The target was a putative transmembrane protein from Alphaproteobacteria.

Target sequence: MLSALNTARRSDGQGPLVISESLCRAALSHARDLAGQGLVGHRGTDGSTPAMRAPRTGFDGRVLGEVVARAPDHEVSVLRDWLDQPESRAVLLDPQARQMGVARHVTPDGMGWWVLLVGTGGDQG

Starting nanobody, numbered sequentially along the chain: EVQLVESGGGLVQPGGSLRLSCAASGFTISSYVMAWFRQAPGKEREFVAESFDGRSIRYGASVVGRFTMSRDDSKNTVYLQMNSLRAEDTAVYYCAAERKYRADDEIDYWGQGTLVTVSS

This is the structural model for those sequences.
């Protein structure tokens, strides 16, 4: 996913993203939460927002946005669908974004629960 | 100009039903999380329901099983079907819209509200 997204970002004139393990852990936790709820959205069952969840896993930057999906499909299809939608495309191509985290949780019915976070300032350096 | 206009409020007896509508203009609801909130006199605004899309609908604990939210993106309208109404459901009900995919909960638009009174 990172390579494909960075190709799209370069084509749009944007700098590349790097993986943040902290954002990946936050993404996985929320993907599991969404699967438990049986729905997609940004709020966790504990009332948390993306900005509240990222520090819990050690991300020390600022979260810029979150994209979510429920899809049985391969990650290439999920990324393409996000890039085809203007609002999710704006998150993925954000000029300020420097880090990303992405996760998929698959439930027994084969459904994928996808979360991708973008952030900035996470390396503080 | 962006507007959210609620309708369908009124006086109803306990155990009764009402259907609220919220018509949006000036923006397309498909790009938004649409929500219902309520505020009883002297109380803080309380979350009632939200719809991320037509399939992902979340309810507050106090209304789950009694209220059903729906959205019709082709009519740019959301609905709240309220069944088994109780006196504690008396409140001004507000429609709200929040742009999808942001890091924080920020309501972009609020409706004017519609009063629901549940009284014998």
């Amino acid at each position: 996913m990172l390579s494909a997204l960075n190709t799209a970002r370069r084509s749009d004139g944007q700098g590349p993203l790097v993986i943040s393990e902290s954002l990946c852990r936050a993404a996985l936790s929320h993907a599991r939460d969404l699967a438990g709820q049986g729905l997609v959205g940004h709020r966790g069952t504990d009332g948390s927002t993306p900005a509240m969840r990222a520090p819990r896993t050690g991300f020390d930057g600022r979260v810029l946005g979150e994209v979510v999906a429920r899809a049985p499909d391969h990650e290439v299809s999920v990324l393409r669908d996000w890039l085809d939608q203007p609002e999710s495309r704006a998150v993925l191509l954000d000029p300020q974004a420097r880090q990303m985290g992405v996760a998929r949780h698959v439930t027994p019915d084969g459904m994928g629960w996808w979360v991708l976070l973008v952030g900035t300032g996470g390396d503080q350096g | 100009e962006v507007q959210l206009v609620e309708s369908g409020g009124g006086l109803v007896q306990p155990g009764g039903s009402l259907r609220l509508s919220c018509a949006a203009s000036g923006f397309t609801i498909s790009s938004y999380v649409m929500a219902w909130f309520r505020q009883a006199p002297g109380k803080e605004r309380e979350f009632v329901a939200e719809s991320f899309d037509g399939r992902s609908i979340r309810y507050g604990a106090s209304v789950v099983g009694r209220f059903t939210m729906s959205r019709d993106d082709s009519k740019n309208t959301v609905y709240l079907q309220m069944n088994s109404l109780r006196a504690e459901d008396t409140a001004v009900y507000y429609c709200a819209a929040e742009r999808k995919y942001r890091a924080d909960d920020e309501i972009d638009y609020w409706g004017q509200g519609t009063l629901v009174t549940v009284s014998s």

All structures and outcomes here were computed predictions, and none was tested by experiment.

## Design 1: D53Y and S56Y

The D53Y/S56Y mutant was classified as strongly affinity-reducing in the prediction, relative to the starting nanobody, which served as the first template. In CDR2, D53 had grazed target V40, while S56 had packed against target L39 and V40 and hydrogen-bonded to the V40 backbone. The mutant could not be placed reliably on the target. Two large rings may have crowded this target loop, and neither was kept.

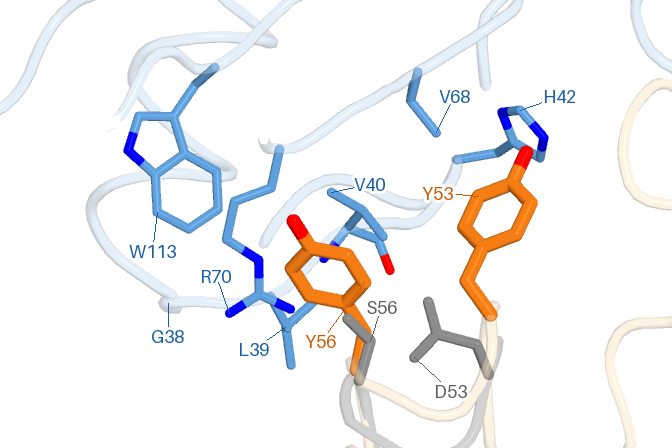
S56Y and D53Y laid onto the template's pose near target L39, V40 and R70, with old side chains in gray, new ones in orange and target residues in blue. Only one of the repeated predictions is pictured each time, with dashes for its possible hydrogen bonds; the text goes by what most predictions agree on, which may be fewer bonds.

## Design 2: R58E and Y101W

The R58E/Y101W mutant looked like a large step backward in predicted binding. Binder R58 had lain against the like-charged target R43. In CDR3, Y101 had packed against target E66, V67, E87 and S88 and used its backbone to hydrogen-bond with H42 and E66. No dependable pose emerged, and the template stood. Glutamate should complement R43, so the larger indole was a plausible culprit, though the changes were not separated.

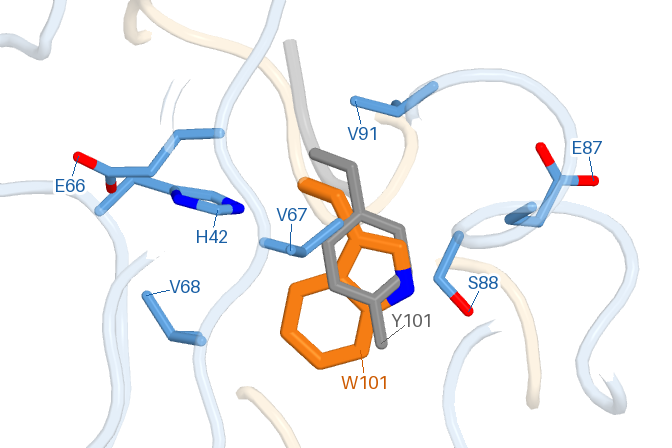
Y101W laid onto the template's pose near target H42, E66, V67, E87 and S88.

## Design 3: V33I and S56N

Once V33I and S56N were introduced, the nanobody became a tighter binder in the prediction. In CDR1, V33 had made no persistent contact, whereas the longer I33 just reached target H42. N56 preserved serine's packing on target L39 and V40 and its bond to the V40 backbone. These small differences could not assign the gain to either change. This design became the template.

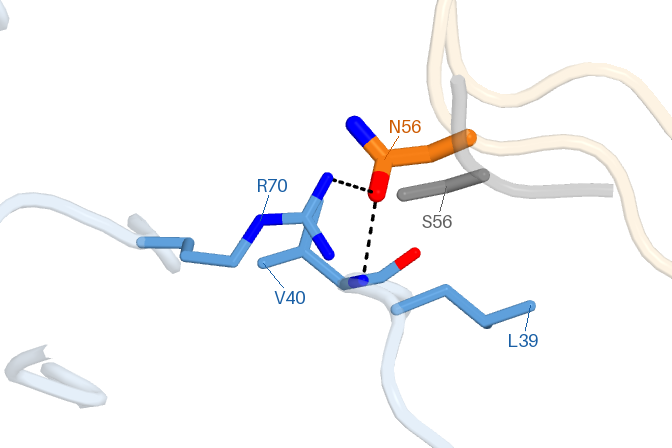
S56N beside target L39, V40 and R70.

## Design 4: R99H and Y101H

Compared with the template, R99H and Y101H produced far looser predicted binding. Binder R99 had formed a salt bridge with target E87 in the starting design but had no lasting contact in this template. Y101 had been packed among target H42, E66, V67, E87 and S88. The mutant's pose was uncertain, so neither histidine could be blamed individually, and both were discarded.

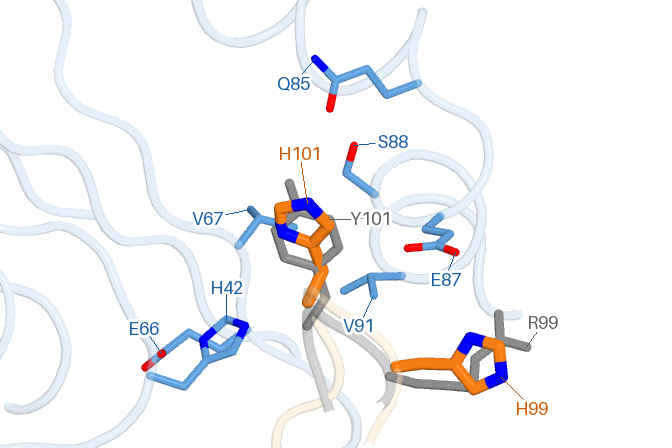
Y101H and R99H near target H42, E66, V67, E87 and S88.

## Design 5: R58S and R99K

The prediction classed the R58S/R99K mutant as strongly affinity-reducing. Binder R58 had only brushed target Q37, L39 and R43, and R99 had no persistent partner, yet no reliable complex was obtained. Such sparse contacts did not explain the loss, and both arginines were retained.

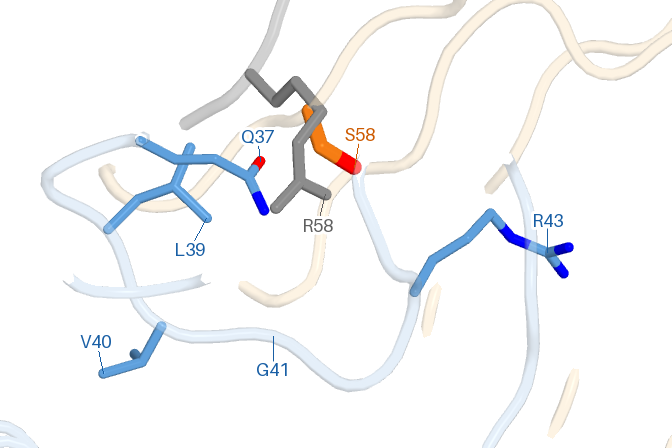
R58S near target Q37, L39 and R43.

## Design 6: S31T and N56S

The S31T/N56S mutant looked like a step backward in predicted affinity. In CDR1, S31 had both packed against and hydrogen-bonded to target E87, while T31 kept only the packing. S56 made the same contacts as N56, and binder A103 gained a contact with target L64. Threonine's extra methyl group may have turned its hydroxyl away from the carboxylate, although the reversion at 56 could also have contributed. The template was unchanged.

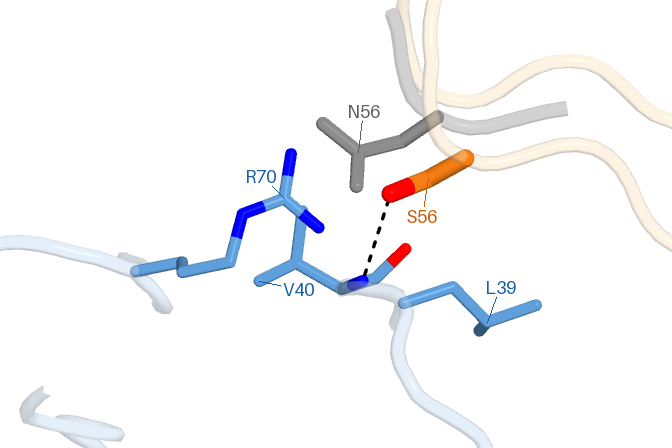
N56S beside target L39, V40 and R70.

## Design 7: I33L

With I33L introduced, the nanobody was predicted to be a much weaker binder. I33 had touched target H42 only lightly, but its isomer left the complex without a trustworthy pose. That contact alone could hardly account for the result. Valine and isoleucine, which both supported a pose, branch at the β-carbon, and that shape may have helped to organize the binder's own surface. I33 stayed.

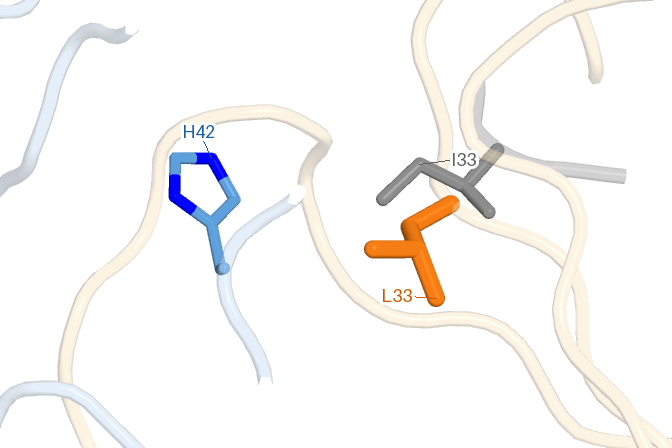
I33L beside target H42.

## Design 8: E98L

E98L, when compared with the template, produced tighter predicted binding. Neither residue at this CDR3 position made a persistent target contact, so any benefit was probably indirect. Leucine may have supported the loop's conformation, or removing a negative charge may have eased the approach to target E66 and E87. The change was carried forward into a new template.

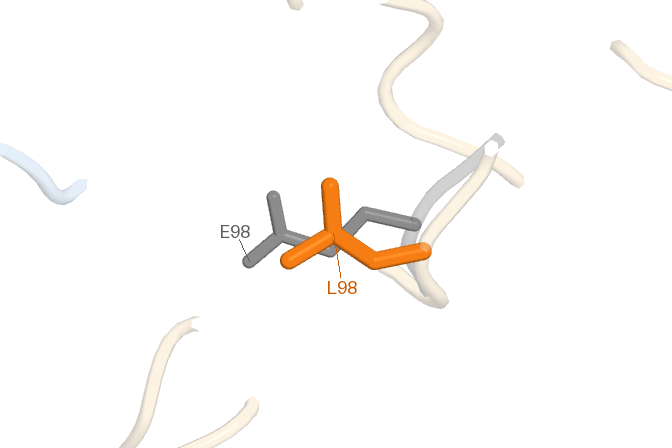
E98L, with no target residue close enough to be drawn.

## Design 9: A103L

The A103L mutant fell into the strongly affinity-reducing class of predictions. In CDR3, A103 had packed against target V63 and shared a backbone hydrogen bond with target A51. L103 reached more widely, to P50, V63, L64 and G65, but the A51 bond disappeared, as did the packing of binder D105 on target R43. The larger side chain apparently displaced the loop, and alanine was kept.

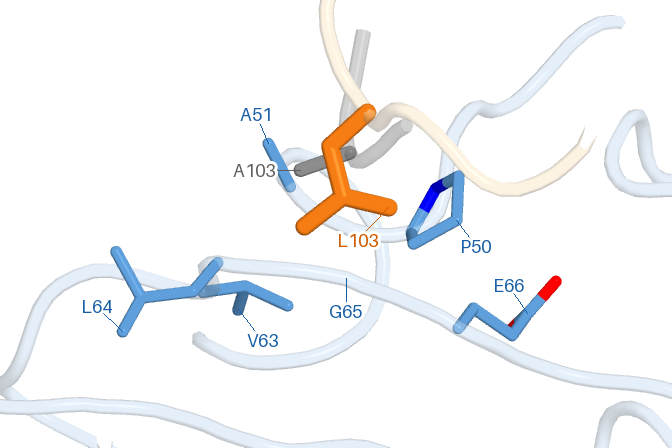
A103L among target P50, A51, V63, L64 and G65.

## Design 10: E50R and Y101L

The E50R/Y101L mutant looked like a major setback in predicted binding. In CDR2, E50 had formed a salt bridge with target R43, while Y101 had kept its network of contacts, now including target V91. The mutant had no credible pose. Arginine would set a positive charge against R43, and leucine lacks tyrosine's broad, flat face, so either could have been responsible. Neither was adopted.

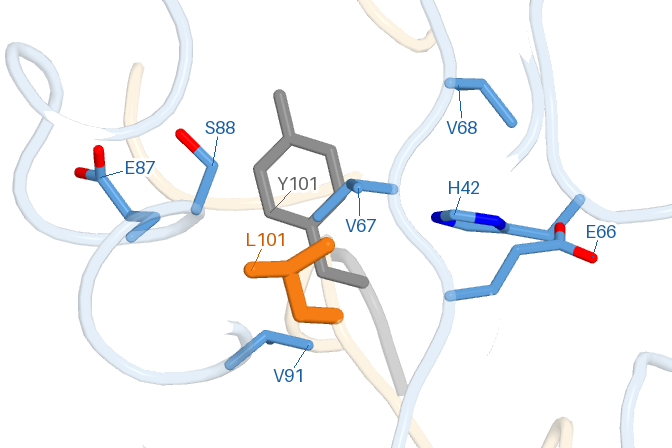
Y101L laid onto the template's pose near target H42, E66, V67, E87, S88 and V91.

## Design 11: N56G

Once N56G was introduced, the binder was predicted to be neither appreciably tighter nor weaker. Asparagine's packing on target L39 and V40 and its bond to the V40 backbone gave way to a faint contact with L39. Those interactions therefore seemed dispensable, unless glycine's flexibility compensated for them. The template kept N56.

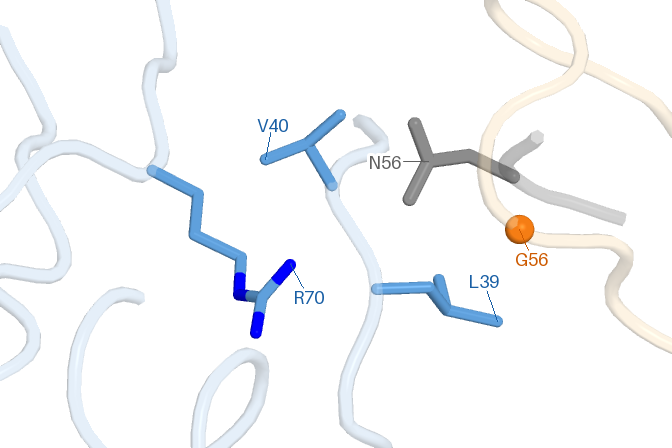
N56G beside target L39, V40 and R70.

## Design 12: I33T and F52M

Relative to the template, I33T and F52M produced much looser predicted binding. In CDR2, F52 had packed against target V40, G41, H42 and V68, and binder I33 had grazed H42. The mutant could not be positioned with confidence. Flexible methionine may have covered this largely nonpolar patch less well than a rigid ring, and threonine made position 33 polar, but their effects were not separable. Both were dropped.

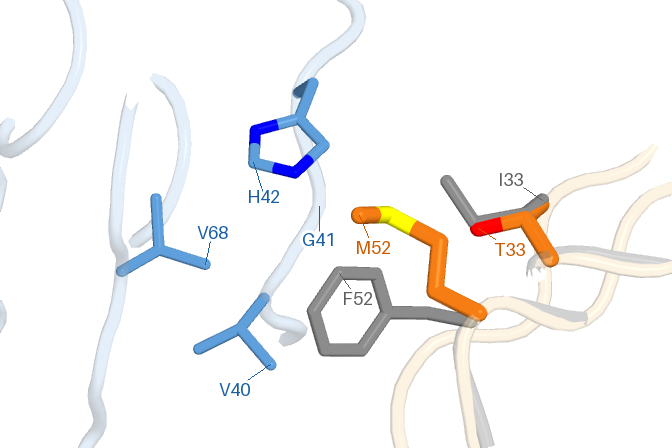
F52M and I33T laid onto the template's pose near target V40, G41, H42 and V68.

## Design 13: Y101H and R102E

The predicted classification of the Y101H/R102E mutant was strongly affinity-reducing. H101 kept tyrosine's backbone bonds and most of its packing, losing the packing on target E66 but adding hydrogen bonds to target H42 and the E66 backbone. Binder R102 had skimmed target H42, P50, G65 and E66, whereas E102 skimmed only P50. The charge reversal near E66 may have been unfavorable, or the smaller ring may have filled its site less well. The template was retained.

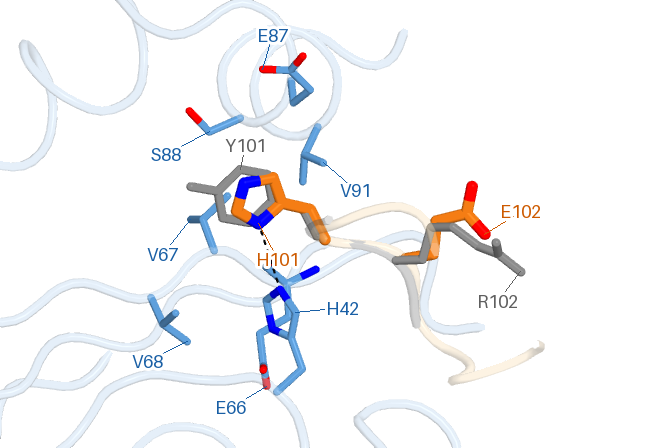
Y101H and R102E near target H42, E66, V67, E87, S88 and V91.

## Design 14: I57P and D104M

The I57P/D104M mutant looked like a long step backward in the prediction. I57 in CDR2 had barely reached target L39, and D104 in CDR3 had barely reached target T49. The absence of a reliable mutant pose was hard to explain from such slight contacts. Proline, which restricts the backbone and lacks an amide hydrogen, may have distorted CDR2, but it was not tested alone. Neither change was kept.

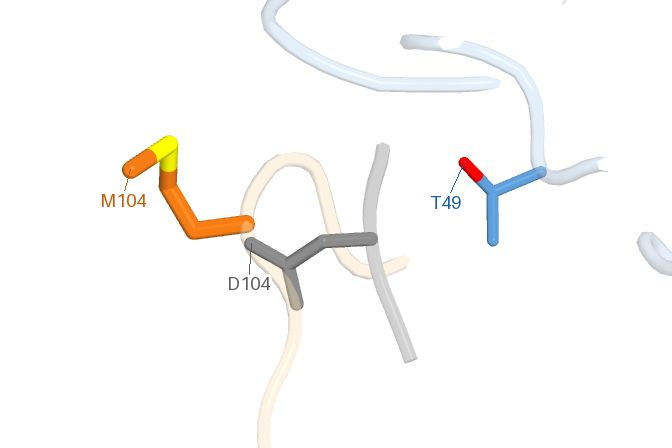
D104M laid onto the template's pose beside target T49.

## Design 15: A103Y

Once A103Y was introduced, the modelled nanobody became a far weaker binder. Y103 kept alanine's bond to target A51 and its packing on V63, and added L64. Elsewhere, however, binder Y101 lost its backbone bond to target E66, and binder S31 lost its packing on target E87. As with leucine, extra bulk seemed to buy local contact at the expense of the wider fit. A103 remained.

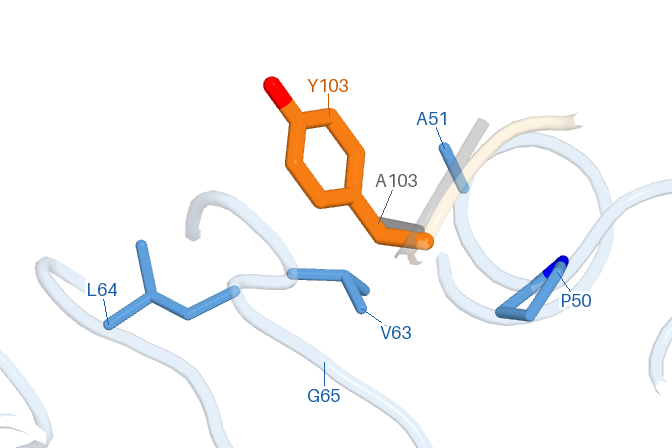
A103Y among target P50, A51, V63, L64 and G65.

## Design 16: G54S and I57T

G54S and I57T, when compared with the template, produced tighter predicted binding. Neither glycine nor serine at 54 held a target contact, and T57 brushed target L39 just as isoleucine had, so the contacts did not explain the gain. The two small polar side chains may have suited the conformation or solvent exposure of CDR2. Both were carried forward.

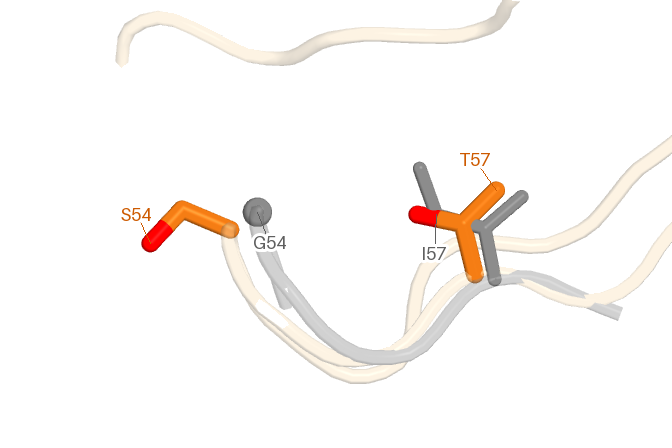
I57T and G54S, with no target residue close enough to be drawn.

## The final design

Design 16 was the best overall, with a confidently modelled interface and far better predicted binding than the starting nanobody. It carried V33I, G54S, S56N, I57T and E98L.

Final sequence: EVQLVESGGGLVQPGGSLRLSCAASGFTISSYIMAWFRQAPGKEREFVAESFDSRNTRYGASVVGRFTMSRDDSKNTVYLQMNSLRAEDTAVYYCAALRKYRADDEIDYWGQGTLVTVSS

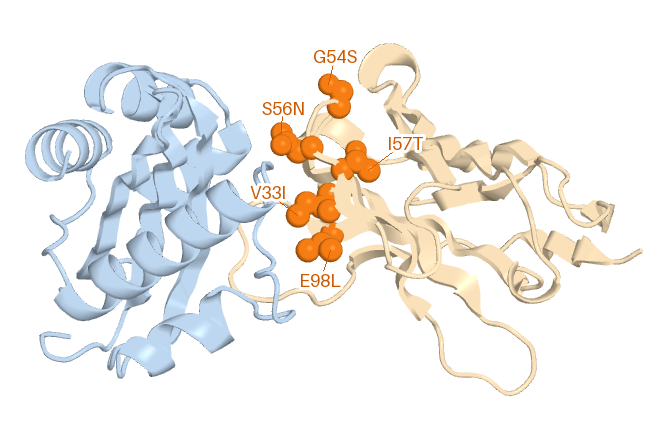
The final complex, with the target in pale blue, the binder in pale orange and side chains that differ from the start as orange spheres.

## What the target wanted

The predictions favored preserving the central contacts and adjusting their surroundings. In CDR3, Y101 lay among target H42, E66, V67, E87 and S88, anchored by backbone hydrogen bonds. Every design that replaced it fared much worse, although each carried a second change. Position 103 favored a small alanine against target V63, and both bulky replacements disturbed contacts elsewhere.

The preferred designs also kept an aromatic F52 on target V40, G41, H42 and V68, acidic E50 and D105 paired with target R43, and a small hydroxyl at 31 for target E87. Position 56 accepted serine, asparagine or glycine. Away from the main contacts, the predictions favored isoleucine over leucine at 33, leucine over glutamate at 98, and S54 together with T57.

The clearest changes to avoid were bulk at 103 and leucine at 33. Paired changes also cast suspicion on large rings at 53 and 56, proline at 57, and charge reversal at 50 or 102. Binder R55 and R58 remained near the like-charged target R70 and R43, but neither design that replaced R58 was predicted to benefit.